The target was a thermonuclease family protein from Akkermansia, possibly a single domain of it. The site lay mainly across its β-strands, with an adjoining loop and the edge of a helix, and mixed exposed hydrophobic side chains with charged ones. The binder was a 71-residue minibinder. All structures and binding effects described here came from computation, and none was measured.

Target sequence: MRLLLLFLLGMGVTYAETLRGIVINVVDGDTVILLEKGPEGKRTHRVQLKGIDAPEYGQAGGEEAKAYLEKLVWGETVTVQYAGVDQYGRILGLVLCGASRVNDEMVKEGWAWRYKYSTSKKLAAYESEAKAGKKGLWAEPYPISPWEWRDRKRGKEKSGSF

Starting binder: DDDDEIDDFAWFLRRLKRERDRAKERYGPGAGDAPVTVPFDGQDLTYTLAEADAHIEQLEREIERKRRRRQ

The two are predicted to dock like this:
Amino acid sequence: MRLLLLFLLGMGVTYAETLRGIVINVVDGDTVILLEKGPEGKRTHRVQLKGIDAPEYGQAGGEEAKAYLEKLVWGETVTVQYAGVDQYGRILGLVLCGASRVNDEMVKEGWAWRYKYSTSKKLAAYESEAKAGKKGLWAEPYPISPWEWRDRKRGKEKSGSF
Amino acid sequence: DDDDEIDDFAWFLRRLKRERDRAKERYGPGAGDAPVTVPFDGQDLTYTLAEADAHIEQLEREIERKRRRRQ
Repeated sequence: MRLLLLFLLGMGVTYAETLRGIVINVVDGDTVILLEKGPEGKRTHRVQLKGIDAPEYGQAGGEEAKAYLEKLVWGETVTVQYAGVDQYGRILGLVLCGASRVNDEMVKEGWAWRYKYSTSKKLAAYESEAKAGKKGLWAEPYPISPWEWRDRKRGKEKSGSF
Repeated sequence: DDDDEIDDFAWFLRRLKRERDRAKERYGPGAGDAPVTVPFDGQDLTYTLAEADAHIEQLEREIERKRRRRQ
């Protein structure tokens, strides 16, 4: 059962919906599959971690980012806070595991970028600190961002190579 | 709760094994790239046969790990 939360105090905006499920698959460094138990049966949800962008499958660092997300959430019951789904039916949300904000941890430990169009000052600060500490992906002097890697791949596909 | 989590994993494992076995029968056990589709009301999950085998092992290890915690 999803619950719509509205704070009536006027102090801020919260997510409209939540769900709770067990992580039955970690797809890559920013995507998981949850199994939710409901009154009419079990449902799967594809959840993307809002505000971050991890290396893609086949990109340098992709397996390591995936493994780090597995370390955080594999086999655990998590809570997801979200506003809706994207055009592909994926939930874009904040993943909470115990006291941990999993989205934040991925950036803090250098296994994901802040998403290109995110305006989060907190994620920007975490990313800067991870770069300064040469954590995870930042141990390489010039890691290629996931969006740059995707752009290079598209350019090669247009030319008929790759 | 560990019992609920074990039940959920076991439920999913049974479904994945069923579809993996059907794929092995259809495509042959050595067809690692063959598709394995686990149907759900919301969204189907698709694996290759090789991925399904690996994930089955991962699920089995996690179920055993959770059972040991429960003792």

The binder met the site with its two helices, a loop and its second strand. Each step was made on the best design so far, the current lead, and compared with it.

The first step was A31N, at a binder loop alanine that made no lasting contact with the target. Predicted binding was essentially unchanged, and the starting design remained the current lead. Asn31 found no partner either, suggesting that this position lay outside the interface.

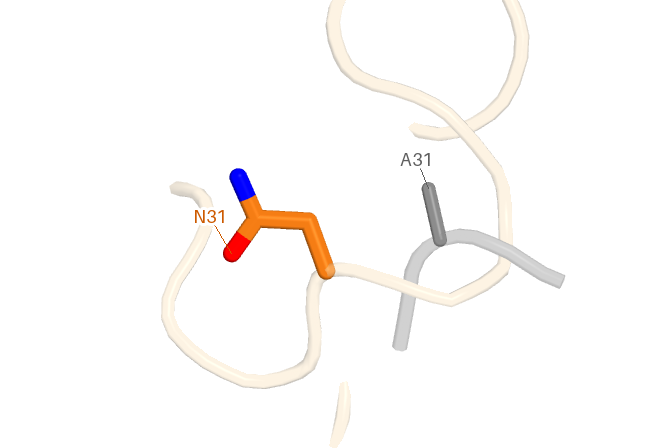
A31N, with the old side chain in gray and the new one in orange; target residues, blue in these close-ups, are too distant to appear. Dashes in these pictures mark polar contacts in a single prediction; the text goes by what most predictions agree on, which may be fewer bonds.

Next came D8E+F40Y+L45F. Asp8, in the first helix, lay against target Leu35 and formed salt bridges with target Lys37 and Lys42. Loop residue Phe40 rested on target Thr44, and strand residue Leu45 on target Ile33. The combination was predicted to be damaging, and no reliable binding mode emerged. Each substitution kept the general chemistry but added size, so crowding was a possible cause.

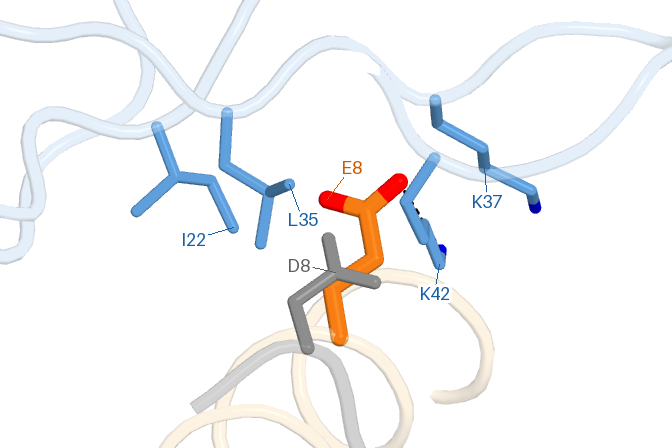
D8E with target Ile22, Leu35, Lys37 and Lys42.

D8Y+F12L+G42Y altered the same aspartate, along with Phe12, which covered target Ile24 from the first helix, and Gly42, which had no regular partner. Predicted binding was reduced, and the binder could not be placed with confidence. Losing the carboxylate beside the target lysines may have mattered, but the other substitutions could equally have contributed.

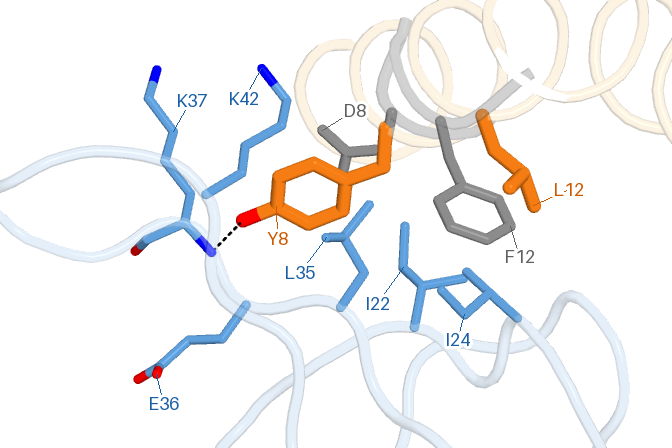
D8Y and F12L near target Ile24, Leu35, Lys37 and Lys42.

D4V+E5K+E62D changed three acidic residues. Early in the first helix, Asp4 paired with target Lys37, while Glu5 touched target Ile22 and hydrogen-bonded to target Thr77. Glu62, in the second helix, leaned on target Trp74 and Gly75. This step was predicted to be damaging and left the pose uncertain. Valine could not form a salt bridge, and lysine reversed a charge, either of which might have unsettled the first helix.

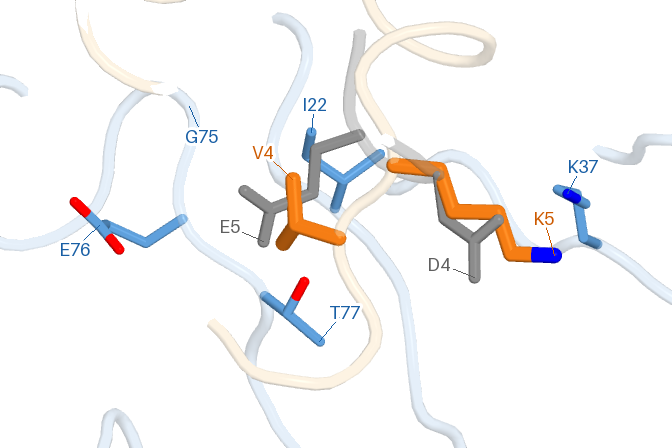
E5K and D4V near target Ile22, Lys37, Glu76 and Thr77.

K66A trimmed a lysine in the binder's second helix that hydrogen-bonded to the backbone of target Gly75. Predicted binding was reduced, with no dependable model of the complex. Alanine had no side-chain donor to offer, which suggested that a long polar residue helped secure this end of the helix.

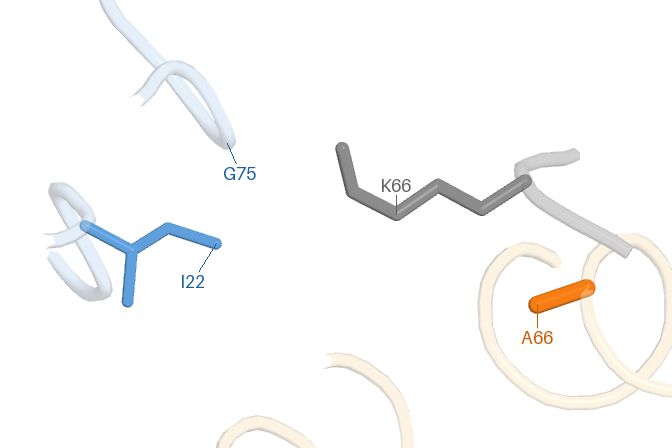
K66A with target Ile22 and Gly75.

D8Y+F9W+F12W revisited Asp8, by the target lysines, and Phe12, over target Ile24. It also replaced Phe9, which sat among target Ile22, Ile24, Trp74 and Gly75. The set was predicted to be damaging, and its placement was unresolved. So much added bulk on one helical face may have been hard to fit, and the charge at position 8 was gone as well.

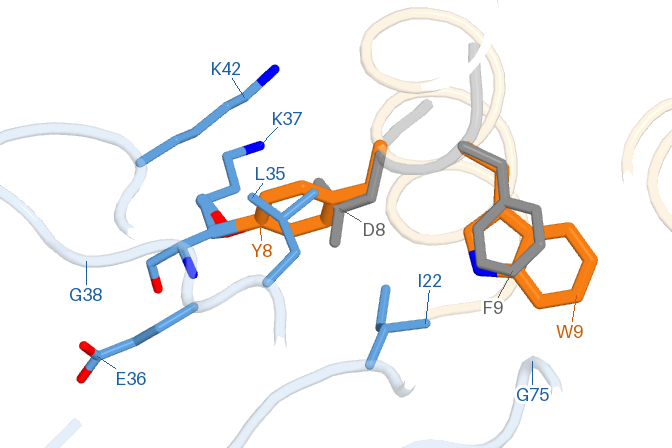
D8Y and F9W near target Ile22, Leu35, Lys37, Lys42 and Gly75.

In D8S+F12Q+F40W, the residues replaced were those facing the target's lysines, Ile24 and Thr44, respectively. Predicted binding was reduced, again without a trustworthy pose. Serine lacked the charge, and glutamine was a less natural partner for isoleucine. However, Asp8 and Phe12 were never varied alone, so their individual importance remained an inference.

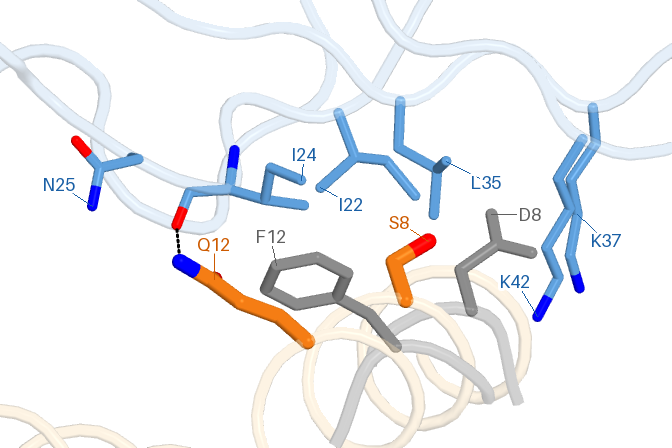
D8S and F12Q near target Ile24, Leu35, Lys37 and Lys42.

D41P+H55A+K66R involved loop residue Asp41, which had no stable contact, and two residues of the second helix. His55 hydrogen-bonded to the backbone of target Ile24 and touched target Asn25 and Trp74, while binder Lys66 reached the backbone of target Gly75. Predicted binding improved, and this became the current lead. Pro41 made a main-chain hydrogen bond with target Thr44, whereas Ala55 and Arg66 only grazed target Asn25 and Gly75. Binder Trp11 gained contact with target Thr44, and Glu5 lost its bond to target Thr77. Proline may have held the loop in a shape suited to backbone pairing, though its effect was not isolated.

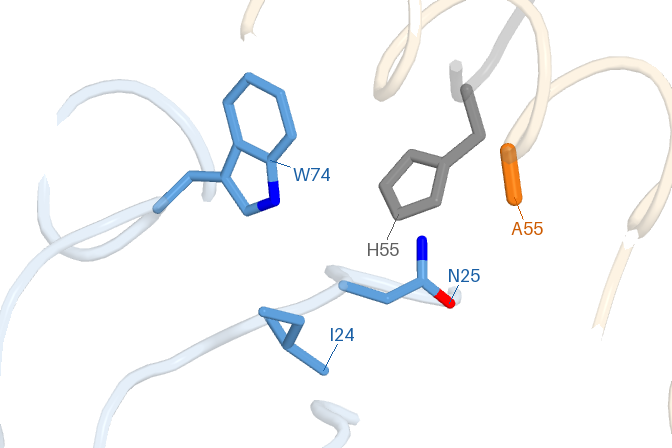
H55A with target Ile24, Asn25 and Trp74.

Q58R followed, at a second-helix glutamine that hydrogen-bonded to target Glu70 and lay against target Trp74. It was predicted to be severely damaging. No convincing pose was found, and the contacts offered no explanation, since arginine looked chemically well suited to both neighbors.

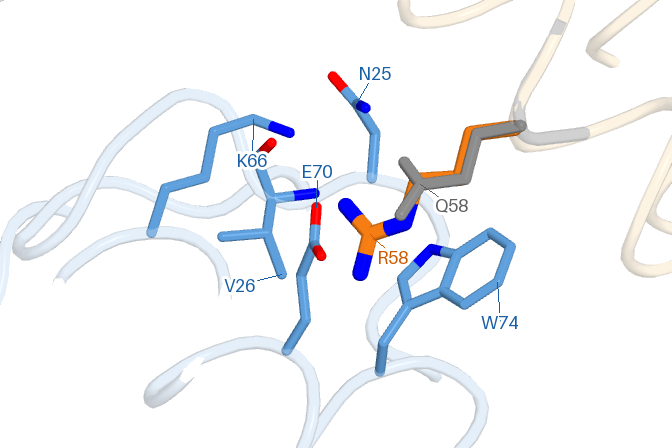
Q58R, with the variant laid onto the earlier design's pose, near target Lys66, Glu70 and Trp74.

F40A removed the loop's aromatic ring from target Thr44. The substitution was predicted to be tolerated, and the current lead was kept. Ala40 scarcely reached the threonine, so the ring apparently contributed little, perhaps because the neighboring backbone already held the loop to the target.

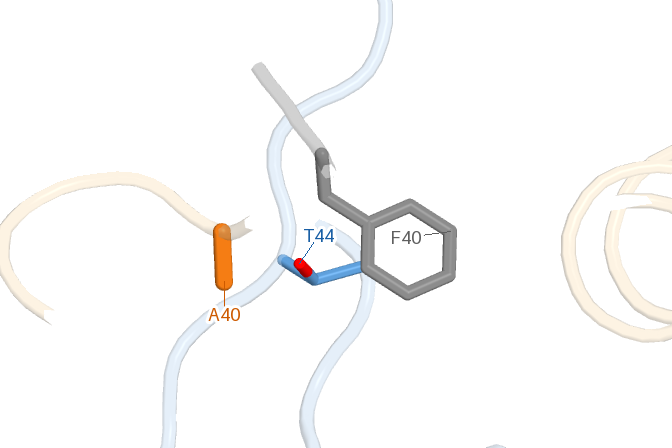
F40A with target Thr44.

L59W enlarged a second-helix leucine that rested on target Trp74. Predicted binding was reduced, and the model gave no clear position for the binder. An indole may simply have been too large for the space beside the target's own tryptophan.

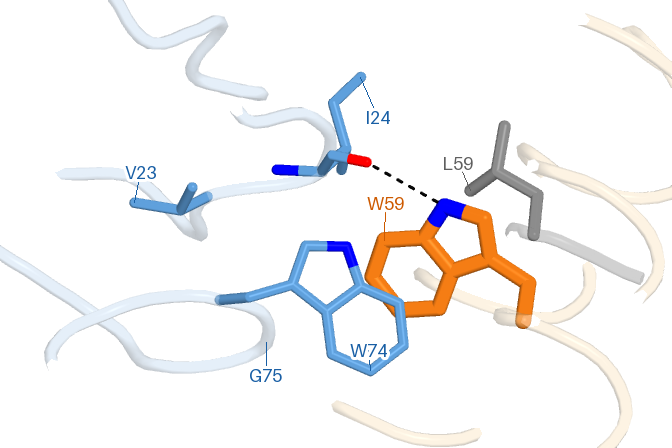
L59W with target Val23, Ile24, Trp74 and Gly75.

R15L+F40M+Q58R combined a first-helix arginine that had no consistent target contact with Phe40, on target Thr44, and Gln58, by target Glu70 and Trp74. Together they were predicted to be damaging. Yet Met40 kept the threonine contact, Arg58 formed a salt bridge with Glu70 while lying on Trp74, and binder Asp4 regained its pairing with target Lys37. Leu15 had no partner. These contacts did not account for the decline.

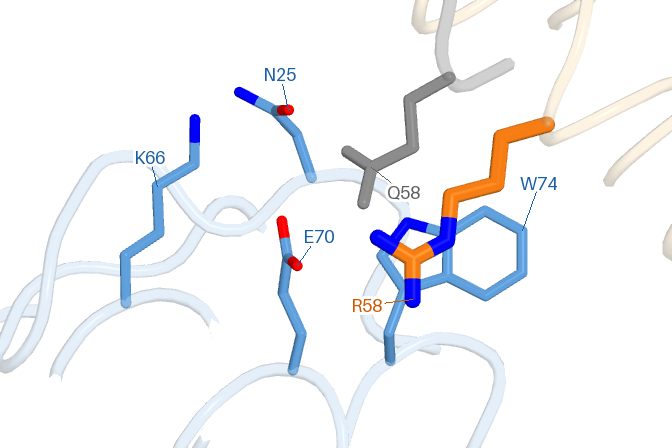
Q58R, from R15L+F40M+Q58R, with target Asn25, Lys66, Glu70 and Trp74.

F40M+L45V+Q58R repeated two of those substitutions, kept Arg15, and shortened Leu45, which contacted target Ile33. This step was predicted to be advantageous and gave the new current lead. Met40 and Arg58 made the same contacts as before, and Val45 lightly brushed target Asn25, Ile33 and Thr44. Binder Gln43 gained a main-chain hydrogen bond with target Thr44, and Asp4 and Glu5 recovered their links to target Lys37 and Thr77. Binder Trp11 left target Thr44, and binder Tyr47 lost a hydrogen bond to target Asn25. Valine, which favors strands, may have helped seat the nearby backbone. The salt bridge from Arg58 was evidently not enough, given that substitution's earlier results.

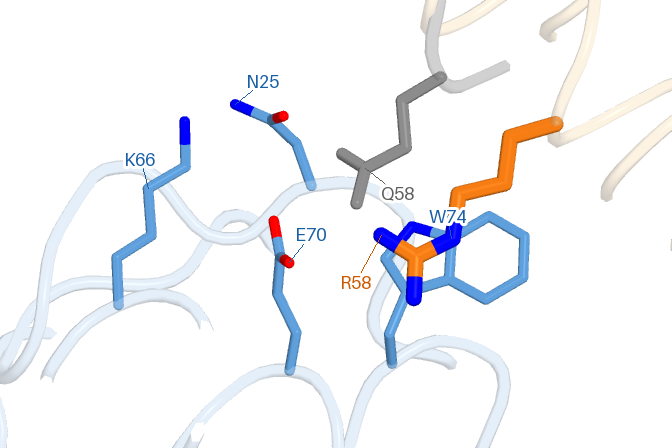
Q58R, from F40M+L45V+Q58R, with target Asn25, Lys66, Glu70 and Trp74.

W11A took away a first-helix tryptophan that covered target Leu35 and Lys42. Predicted binding was sharply reduced. Ala11 made no persistent contact, so the broad indole had probably supplied important packing against the leucine and the lysine's aliphatic stem.

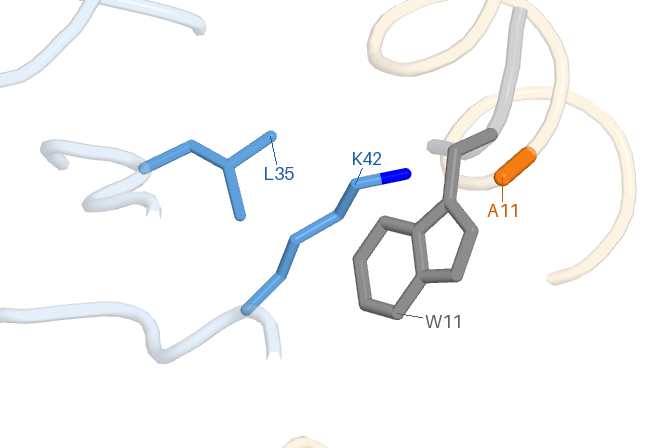
W11A with target Leu35 and Lys42.

Y47F deleted the hydroxyl from a second-strand tyrosine lying against target Asn25. The change was predicted to be highly damaging. Phe47 still touched the asparagine, but binder Gln43 shifted from target His45 and Arg46 toward Gly89, and binder Val45 settled on target Ile33 and Thr44. The hydroxyl may have helped position the strand, although it had no steady hydrogen bond to the target in the current lead, and the size of the loss was not well explained.

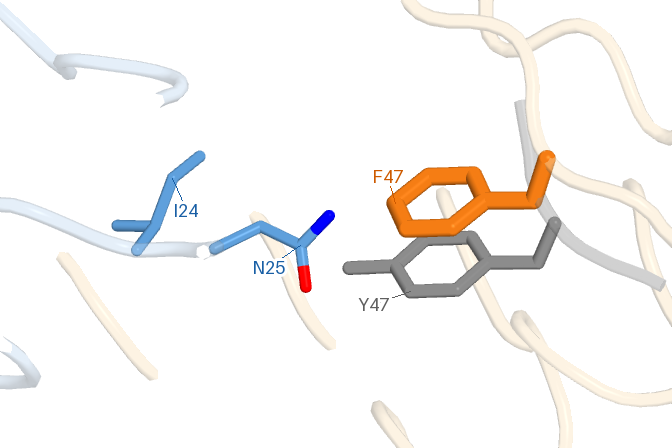
Y47F with target Ile24 and Asn25.

F9L replaced the first-helix ring nestled among target Ile22, Ile24, Trp74 and Gly75. Predicted binding improved, and the variant took over as the current lead. Leu9 touched only Ile22, but binder Arg66 gained a salt bridge with target Glu76. Binder Glu5 added a hydrogen bond to the backbone of target Thr77, while also approaching the like-charged Glu76. The smaller side chain may have let both helices settle closer to this edge of the site.

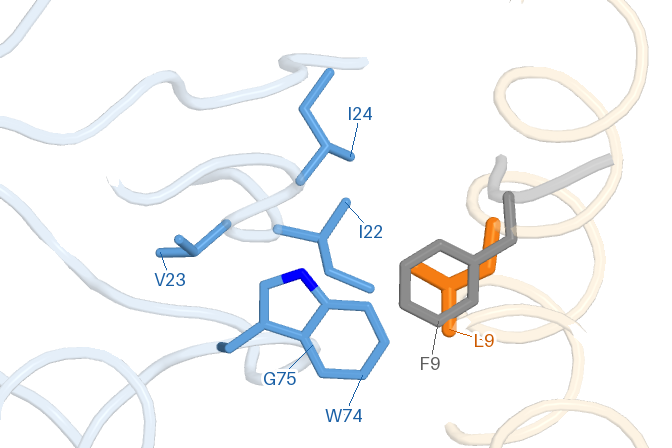
F9L with target Ile22, Ile24, Trp74 and Gly75.

E5V then altered that glutamate, which touched target Ile22 and bonded to both the side chain and backbone of target Thr77, close to Glu76. It was predicted to be damaging. Val5 retained only the Ile22 contact, and binder Asp8, Leu9 and Pro41 lost packing on target Leu35, Ile22 and Lys42, respectively. The hydrogen bonds seemed to be worth more than relief from charge repulsion.

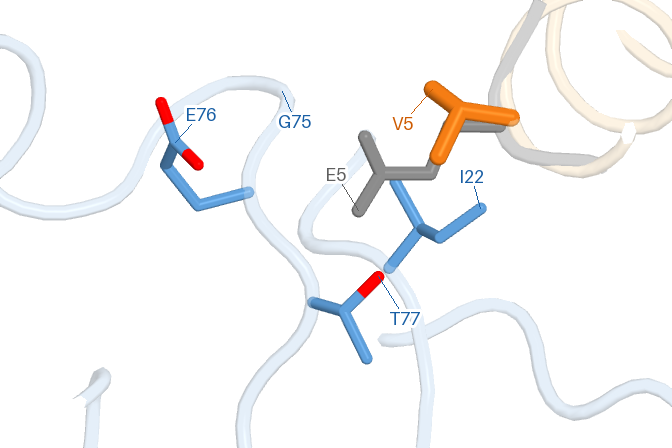
E5V with target Ile22, Gly75, Glu76 and Thr77.

In P41T+V45L+R66N, the outgoing proline touched target Lys42 and bonded through its backbone to target Thr44. The valine contacted target Asn25, and the arginine engaged the target's Gly75 backbone and Glu76. Predicted binding was greatly reduced. Thr41 kept the Thr44 bonds and touched target Arg43, and Leu45 returned to target Ile33, but Asn66 had no steady partner. Binder Gln43 lost its main-chain pairing with Thr44, and binder Glu62 came close to target Glu76. A short residue at 66 fitted the earlier result with alanine, though a looser loop could also have contributed.

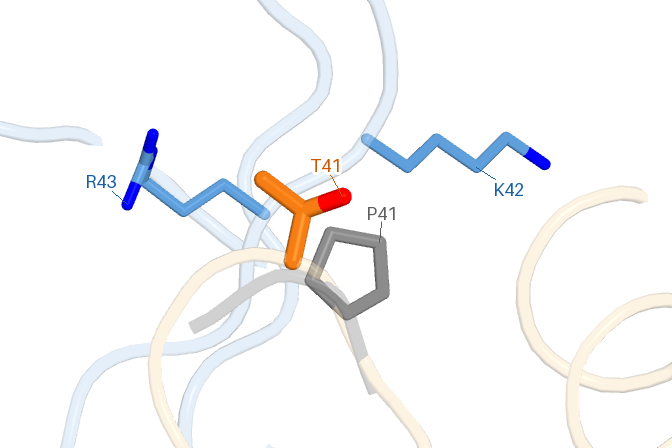
P41T with target Lys42 and Arg43.

E62A shortened the second-helix glutamate resting on target Trp74. The substitution was predicted to be advantageous and was carried forward. Ala62 made only glancing contact with target Gly75. Binder Glu5 moved away from target Glu76, giving up its bond to the Thr77 backbone but packing against that residue. Binder Phe12 took over the contact with target Leu35 from Asp8, which now lay against target Lys42. Removing a negative charge near the target's acidic edge plausibly helped.

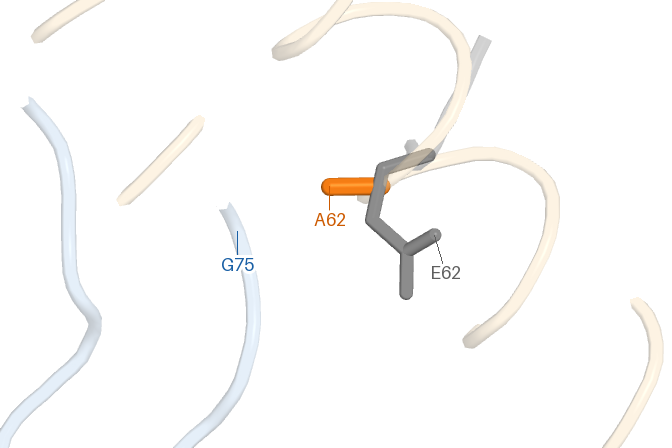
E62A, with the old binder laid onto the new pose, beside target Gly75.

That design was the best overall. It carried F9L+F40M+D41P+L45V+H55A+Q58R+E62A+K66R, its interface was modelled with confidence, and its predicted binding was greatly improved over the start.

Final binder: DDDDEIDDLAWFLRRLKRERDRAKERYGPGAGDAPVTVPMPGQDVTYTLAEADAAIERLERAIERRRRRRQ

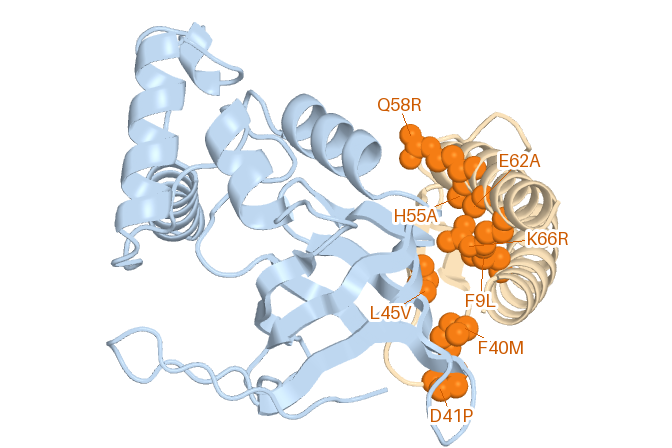
The final complex, with the target pale blue, the binder pale orange and the side chains that differ from the start as orange spheres.

Taken together, the predictions favored a first helix that covered target Ile22, Ile24, Leu35 and Lys42 with hydrophobic side chains of the right size: tryptophan at binder position 11, leucine rather than phenylalanine at 9 and, less certainly, phenylalanine at 12. Beside these, they favored Glu5 bonding to target Thr77, and the best design retained Asp8 by the target lysines. At target Thr44, backbone pairing from Pro41 and Gln43 appeared to matter more than the side chain at 40. The second strand needed Tyr47, which finally bonded to the backbone of target Ile24.

On the second helix, the predictions favored Leu59 against target Trp74, alanine rather than glutamate at 62, and a long basic residue at 66 reaching the target's Gly75 backbone. Arg58 by target Glu70 was favored only in combination with Met40 and Val45. The changes to avoid were added bulk at 59, short side chains at 11 or 66, loss of the hydroxyl at 47 and loss of the hydrogen-bonding carboxylate at 5.